# Fitting a minibinder to a Streptomyces SMI1/KNR4 family protein

The surface this binder covers is a patchwork of short helices and loops, rich in acidic side chains with nonpolar ones scattered among them. It belongs to an SMI1/KNR4 family protein from an unclassified Streptomyces, and the sequence may represent just one domain. All structures and binding outcomes here are computed predictions, with nothing measured.

Target: MSTHTITARGPDTTSGLALDLPPRLLDEEFGAGRIVRFEEIDFPRTLTHEPTRRFLREVGLPEETPWFRLDLDVPLATLEEYAVHELRSPLPLPPGASRLVRLGEAAEGTSLTLDGTTGAVLSWPGPGTAPQPLKADVSGLAFLLWLAHHRSARALGDMGEPVALAP

Starting binder: MEMKDYFKLNDEELSKALDEFFKEKLKELEKTGLDIDTRIMYAYVAFMVLAKKYKKENGIDRESIKRVGKAARAKQFEFEDYYEALRQ

The 88-residue binder meets the target through helices 3 and 4. Each trial changes the working design, the best so far, and is compared with it.

## Around target H85 and E81

Trial 1, K31->P + V49->P, ranks about the same. Binder position 31, in helix 2, has no lasting target contact with either residue, while P49 rests against target H85 as the valine does. Binder R62 gains a salt bridge to target E63. Proline usually strains a helix, but no net cost shows here. Neither change is kept.

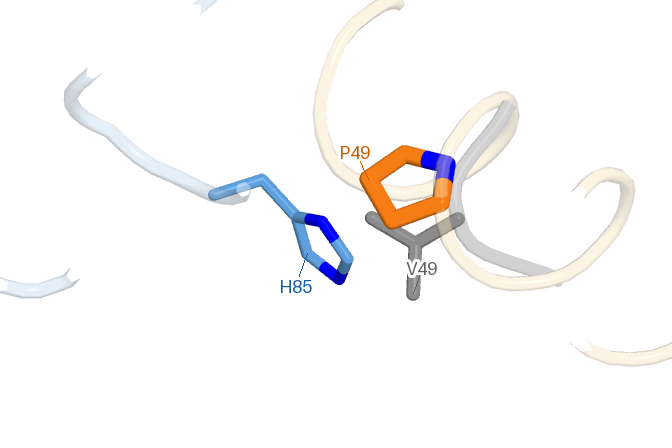
V49->P beside target H85, with the old side chain gray, the new one orange and target residues blue. Only one of the repeated predictions is pictured each time, with dashes for its possible hydrogen bonds; only those that persist from model to model count as bonds in the text.

In trial 2, R73->N ranks far worse. From helix 4, binder R73 lies against target P75, hydrogen-bonds to the L76 backbone and forms a salt bridge with E81. The variant has no reliable pose, probably because asparagine lacks both the reach and the charge for that job.

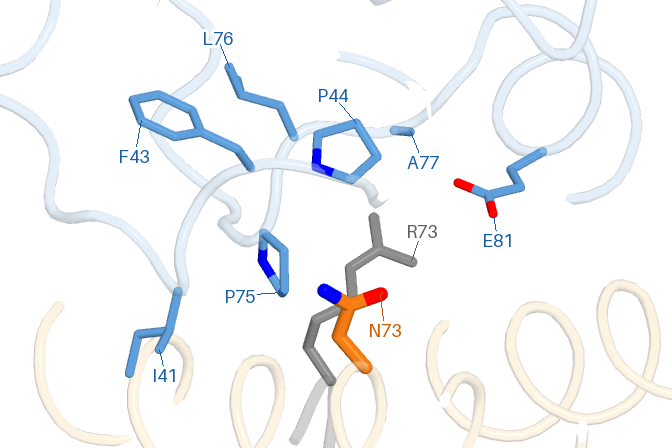
R73->N with nearby target residues including P75, L76 and E81.

Trial 3, R73->N + E80->M, is also a much poorer predicted binder, again without a trustworthy pose. Methionine gives up the charge that pairs binder E80 with target R45, and it does not rescue the arginine's loss.

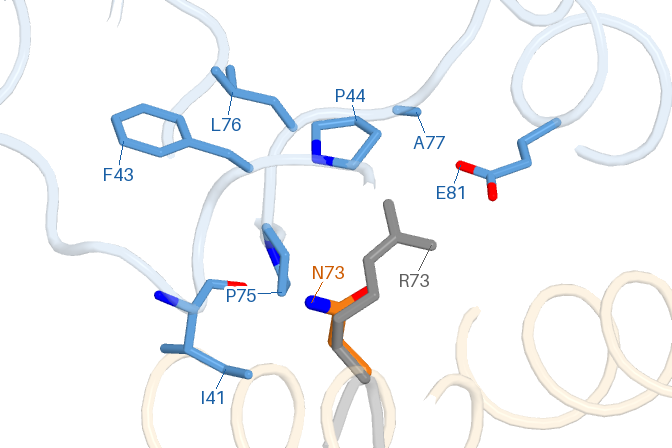
R73->N laid onto the earlier design's pose, near target P75, L76 and E81.

## The flanks at target V84 and R45

Y42->R + A74->K, in trial 4, is predicted to strengthen binding. Binder Y42 sits against target V84, which R42 only grazes, and position 74 just brushes target I41 before and after. The bridge from binder R62 to target E63 appears again, though it brought no gain in trial 1. Extra positive charge may suit this acidic surface, but the contacts offer no clear explanation. Both changes enter the working design.

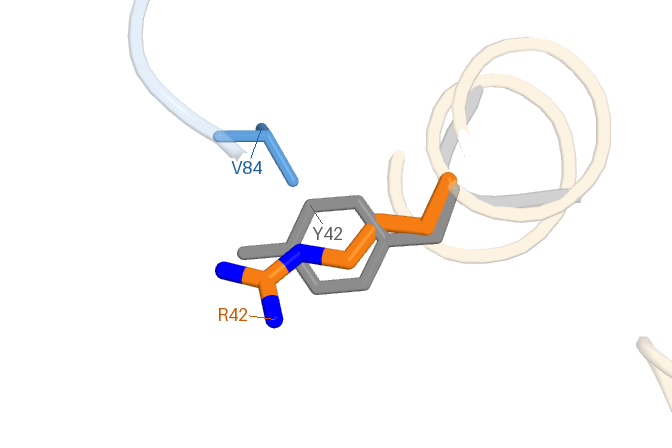
Y42->R next to target V84.

Trial 5 makes F77->L + E80->D and ranks far worse. The binder's F77 ring lies against target I41 and R45, which leucine scarcely reaches. Binder D80 still bridges to R45 and also leans on it, so the lost ring is the likelier cause.

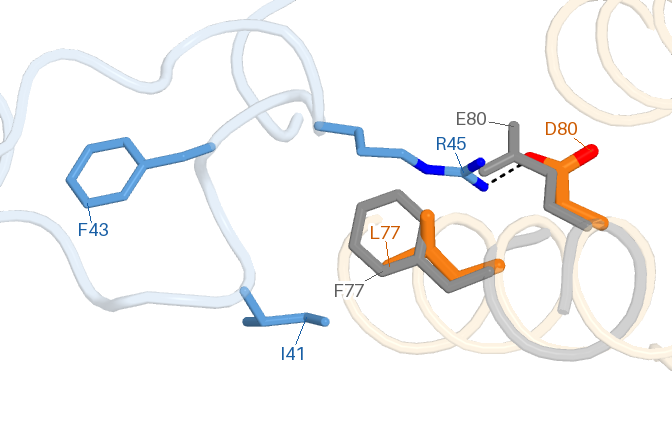
F77->L + E80->D facing target I41, F43 and R45.

With K52->P + D81->I, trial 6 is expected to be a far weaker binder. Beforehand, binder K52 touches target D73 and binder D81 pairs with target R45; afterwards no dependable pose emerges. Proline may distort helix 3, and isoleucine cannot form a salt bridge, so either could be responsible.

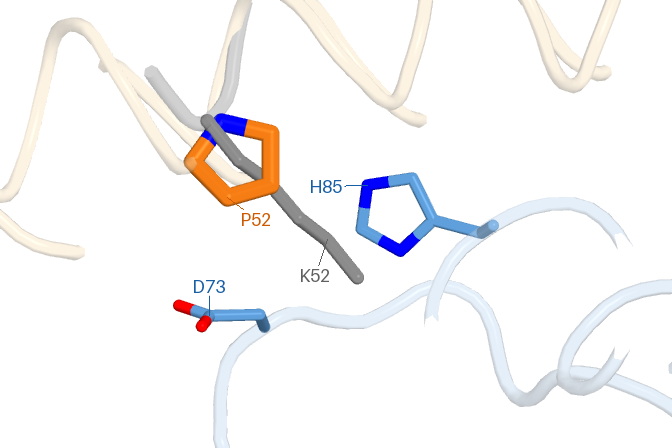
K52->P near target D73 and H85.

Trial 7, V45->E + R62->Y + K74->Y, ranks far worse too, and its placement is uncertain. Binder V45 normally nestles among target E81, V84 and H85, where a glutamate would face a like charge. The tyrosines remove the charge of binder R62, which bridges to target E63 and touches L72, and of K74, at the edge of target I41. Their individual costs cannot be separated.

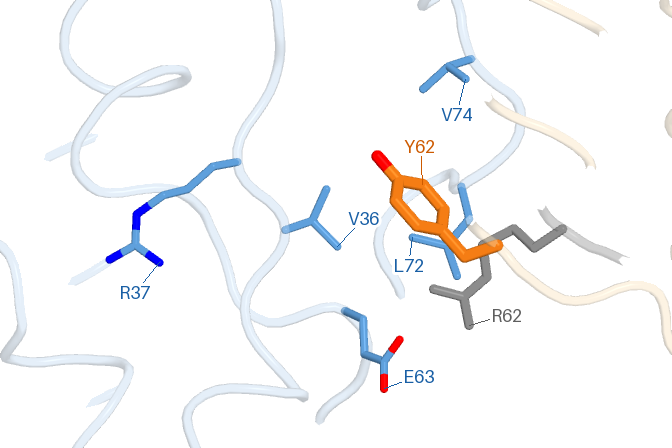
R62->Y among target V36, R37, E63, L72 and V74.

## Helix 4 against target I41

Trial 8, K31->P + K70->H + E80->V, gives a better predicted binder. Binder K70 touches target I41 and bridges to E39. H70 keeps I41, adds P75 and hydrogen-bonds to D42, as suits a compact ring with polar nitrogens. Binder V80 loses the bridge to target R45 and hardly touches it, while P31 stays off the interface.

Elsewhere, binder K66 takes over target E39, binder K55 bridges to target D73, and binder R73 now meets target I41. The histidine is a plausible contributor, but it is never tested alone. All three changes carry forward.

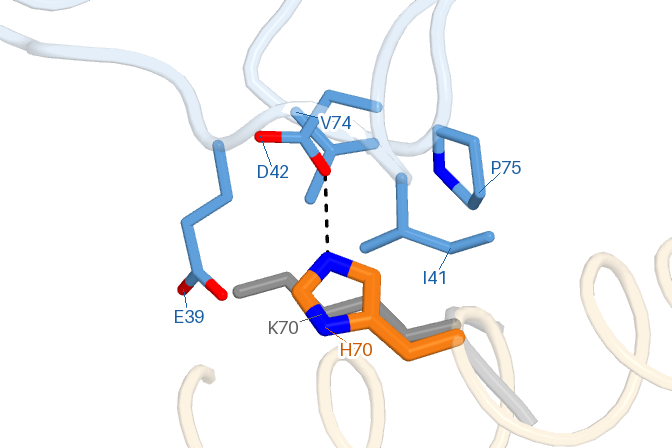
K70->H with target E39, I41, D42, V74 and P75.

F77->V alone, in trial 9, is predicted to weaken binding. Valine makes no sustained target contact, leaving I41 and R45 without the ring, and a new touch between binder K55 and target D73 does not compensate. The position apparently needs a broad side chain to span that gap.

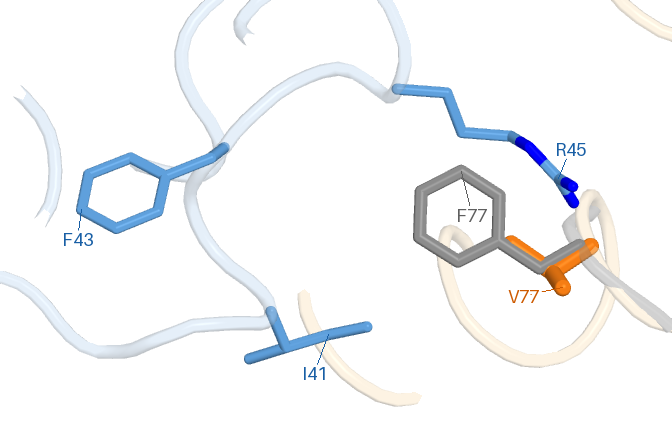
F77->V opposite target I41, F43 and R45.

## Where both helices meet target E81

Trial 10, V45->K, ranks far worse and yields no credible pose. Binder V45 fits against target E81 and V84. A lysine beside E81 sounds attractive, but this spot seems too enclosed for a long, charged side chain. That reading also fits the glutamate in trial 7.

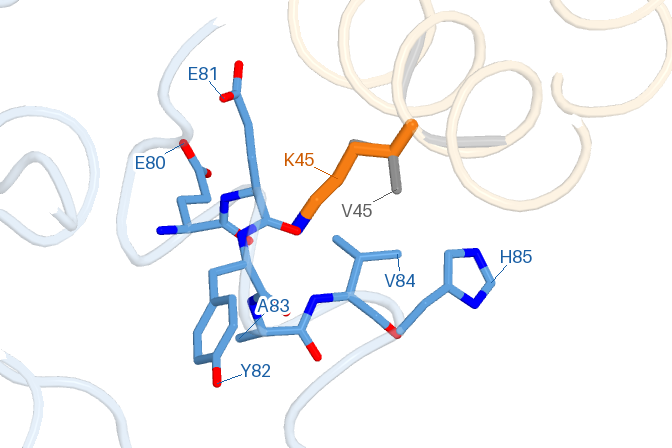
V45->K laid onto the earlier design's pose, beside target E81, V84 and H85.

In trial 11, R73->L + F77->Y is a far poorer predicted binder, with no settled pose. Leucine cannot reproduce binder R73's polar links to target L76 and E81, whatever it might offer I41 and P75. Tyrosine adds a hydroxyl to the ring facing target I41 and R45. Since replacing R73 alone is so costly in trial 2, this says little about the tyrosine.

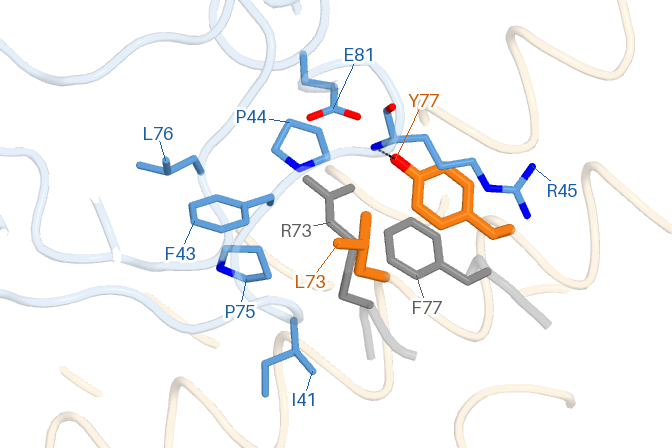
R73->L + F77->Y with target residues including I41, R45, P75, L76 and E81.

Trial 12, V45->L + K52->R, leaves the ranking essentially unchanged. Binder L45 retains target E81 and V84, consistent with a nonpolar site. R52 stays against target D73 and adds hydrogen bonds to the D73 and V74 backbone. However, binder M41 loses target V84 and binder H70 loses target P75, perhaps cancelling any benefit. The working design stays as it is.

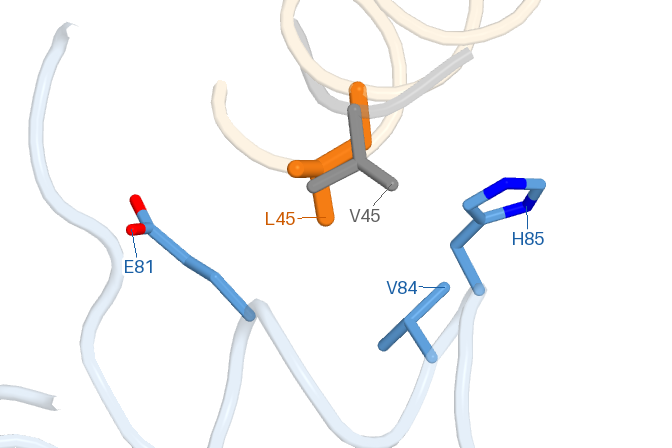
V45->L against target E81, V84 and H85.

M41->F + V45->I + H70->R, in trial 13, is predicted to weaken binding greatly. Binder F41 keeps target E80 and E81 but loses V84, while I45 adds target H85 to the valine's contacts. R70 keeps target I41, trades P75 for V74, and replaces the D42 hydrogen bond with salt bridges to E39 and D42. Meanwhile binder K66 loses target E39 and binder R42 slips off target V84. The bulkier residues may disturb the fit, and the new bridges are no guarantee of improvement.

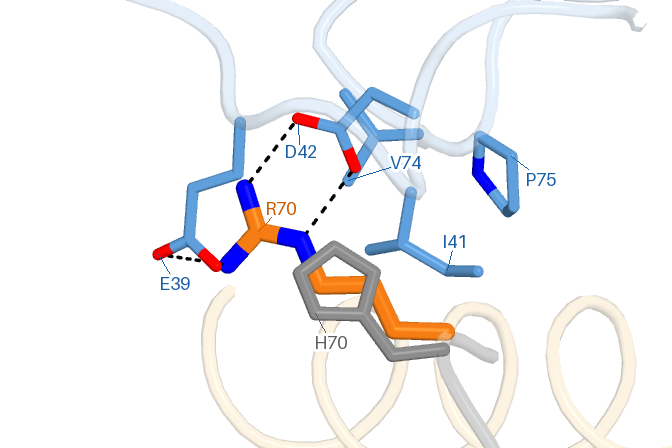
H70->R among target E39, I41, D42, V74 and P75.

## The target's D73 loop and R45

Trial 14, I65->F, is expected to be a stronger binder. Binder I65, in helix 4, has no persistent target contact, whereas F65 reaches target D73. The larger ring probably covers loop surface that isoleucine leaves open. This single change joins the working design.

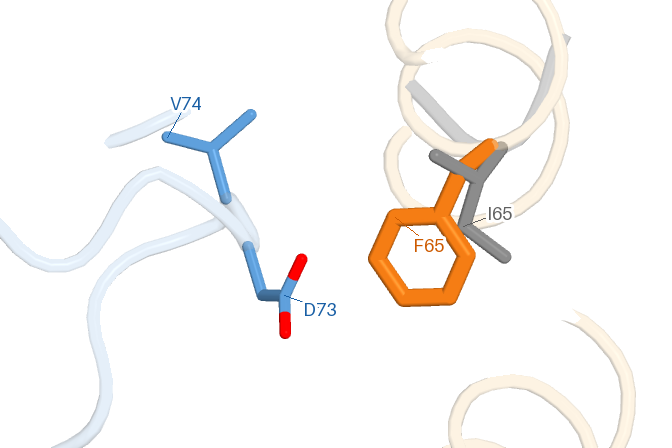
I65->F beside target D73 and V74.

Trial 15, V49->T + F77->T, ranks far worse. Binder T49 still touches target H85, but T77 loses both I41 and R45. This echoes trial 9, and the steeper drop could reflect a polar hydroxyl at either position.

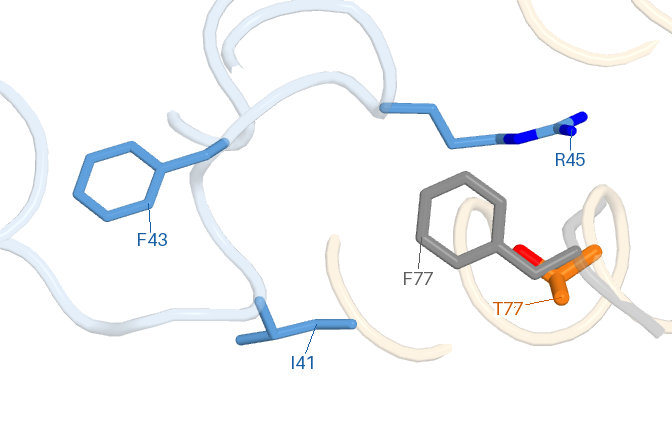
F77->T facing target I41, F43 and R45.

Finally, K55->E + D81->A in trial 16 gives a much poorer predicted binder. At binder position 55, a salt bridge to target D73 becomes a close approach of two negative charges. Alanine at 81 loses contact with the target, giving up the R45 bridge. Both probably hurt.

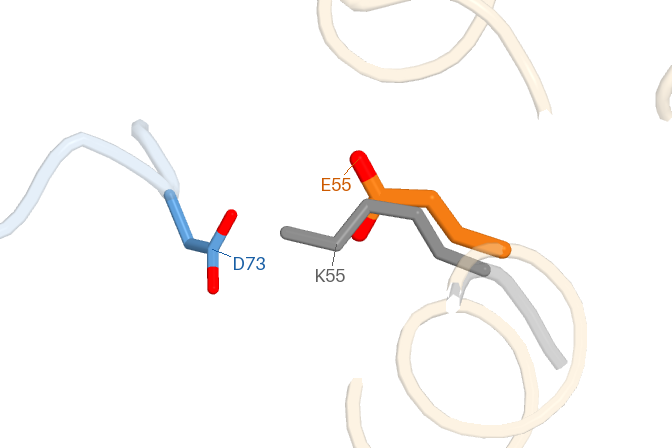
K55->E next to target D73.

## The interface as a whole

The best design comes from trial 14 and carries K31->P + Y42->R + I65->F + K70->H + A74->K + E80->V. It ranks far better than the start, with a confidently predicted interface.

Final binder: MEMKDYFKLNDEELSKALDEFFKEKLKELEPTGLDIDTRIMRAYVAFMVLAKKYKKENGIDRESFKRVGHAARKKQFEFVDYYEALRQ

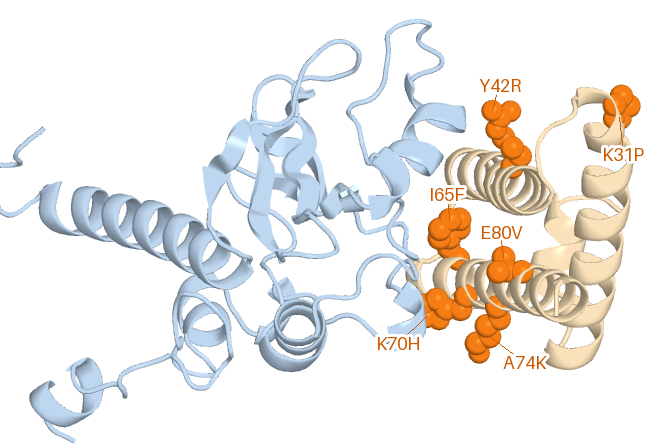
The final complex, with the target pale blue, the binder pale orange and side chains that differ from the start as orange spheres.

The predictions favor a binder with arginine at 73, reaching target P75, the L76 backbone and E81. They also favor phenylalanine at 77 over target I41 and R45, phenylalanine at 65 against target D73, and a modest nonpolar residue at 45 beside target V84. Single changes support each of these.

With less certainty, they favor histidine at binder position 70 near target D42, and complementary charges around this core: binder K55, R62 and K66 facing target D73, E63 and E39, and binder D81 facing target R45. The changes to avoid are replacing R73, shrinking F77, putting a charge at 45 and, probably, placing an acid beside target D73.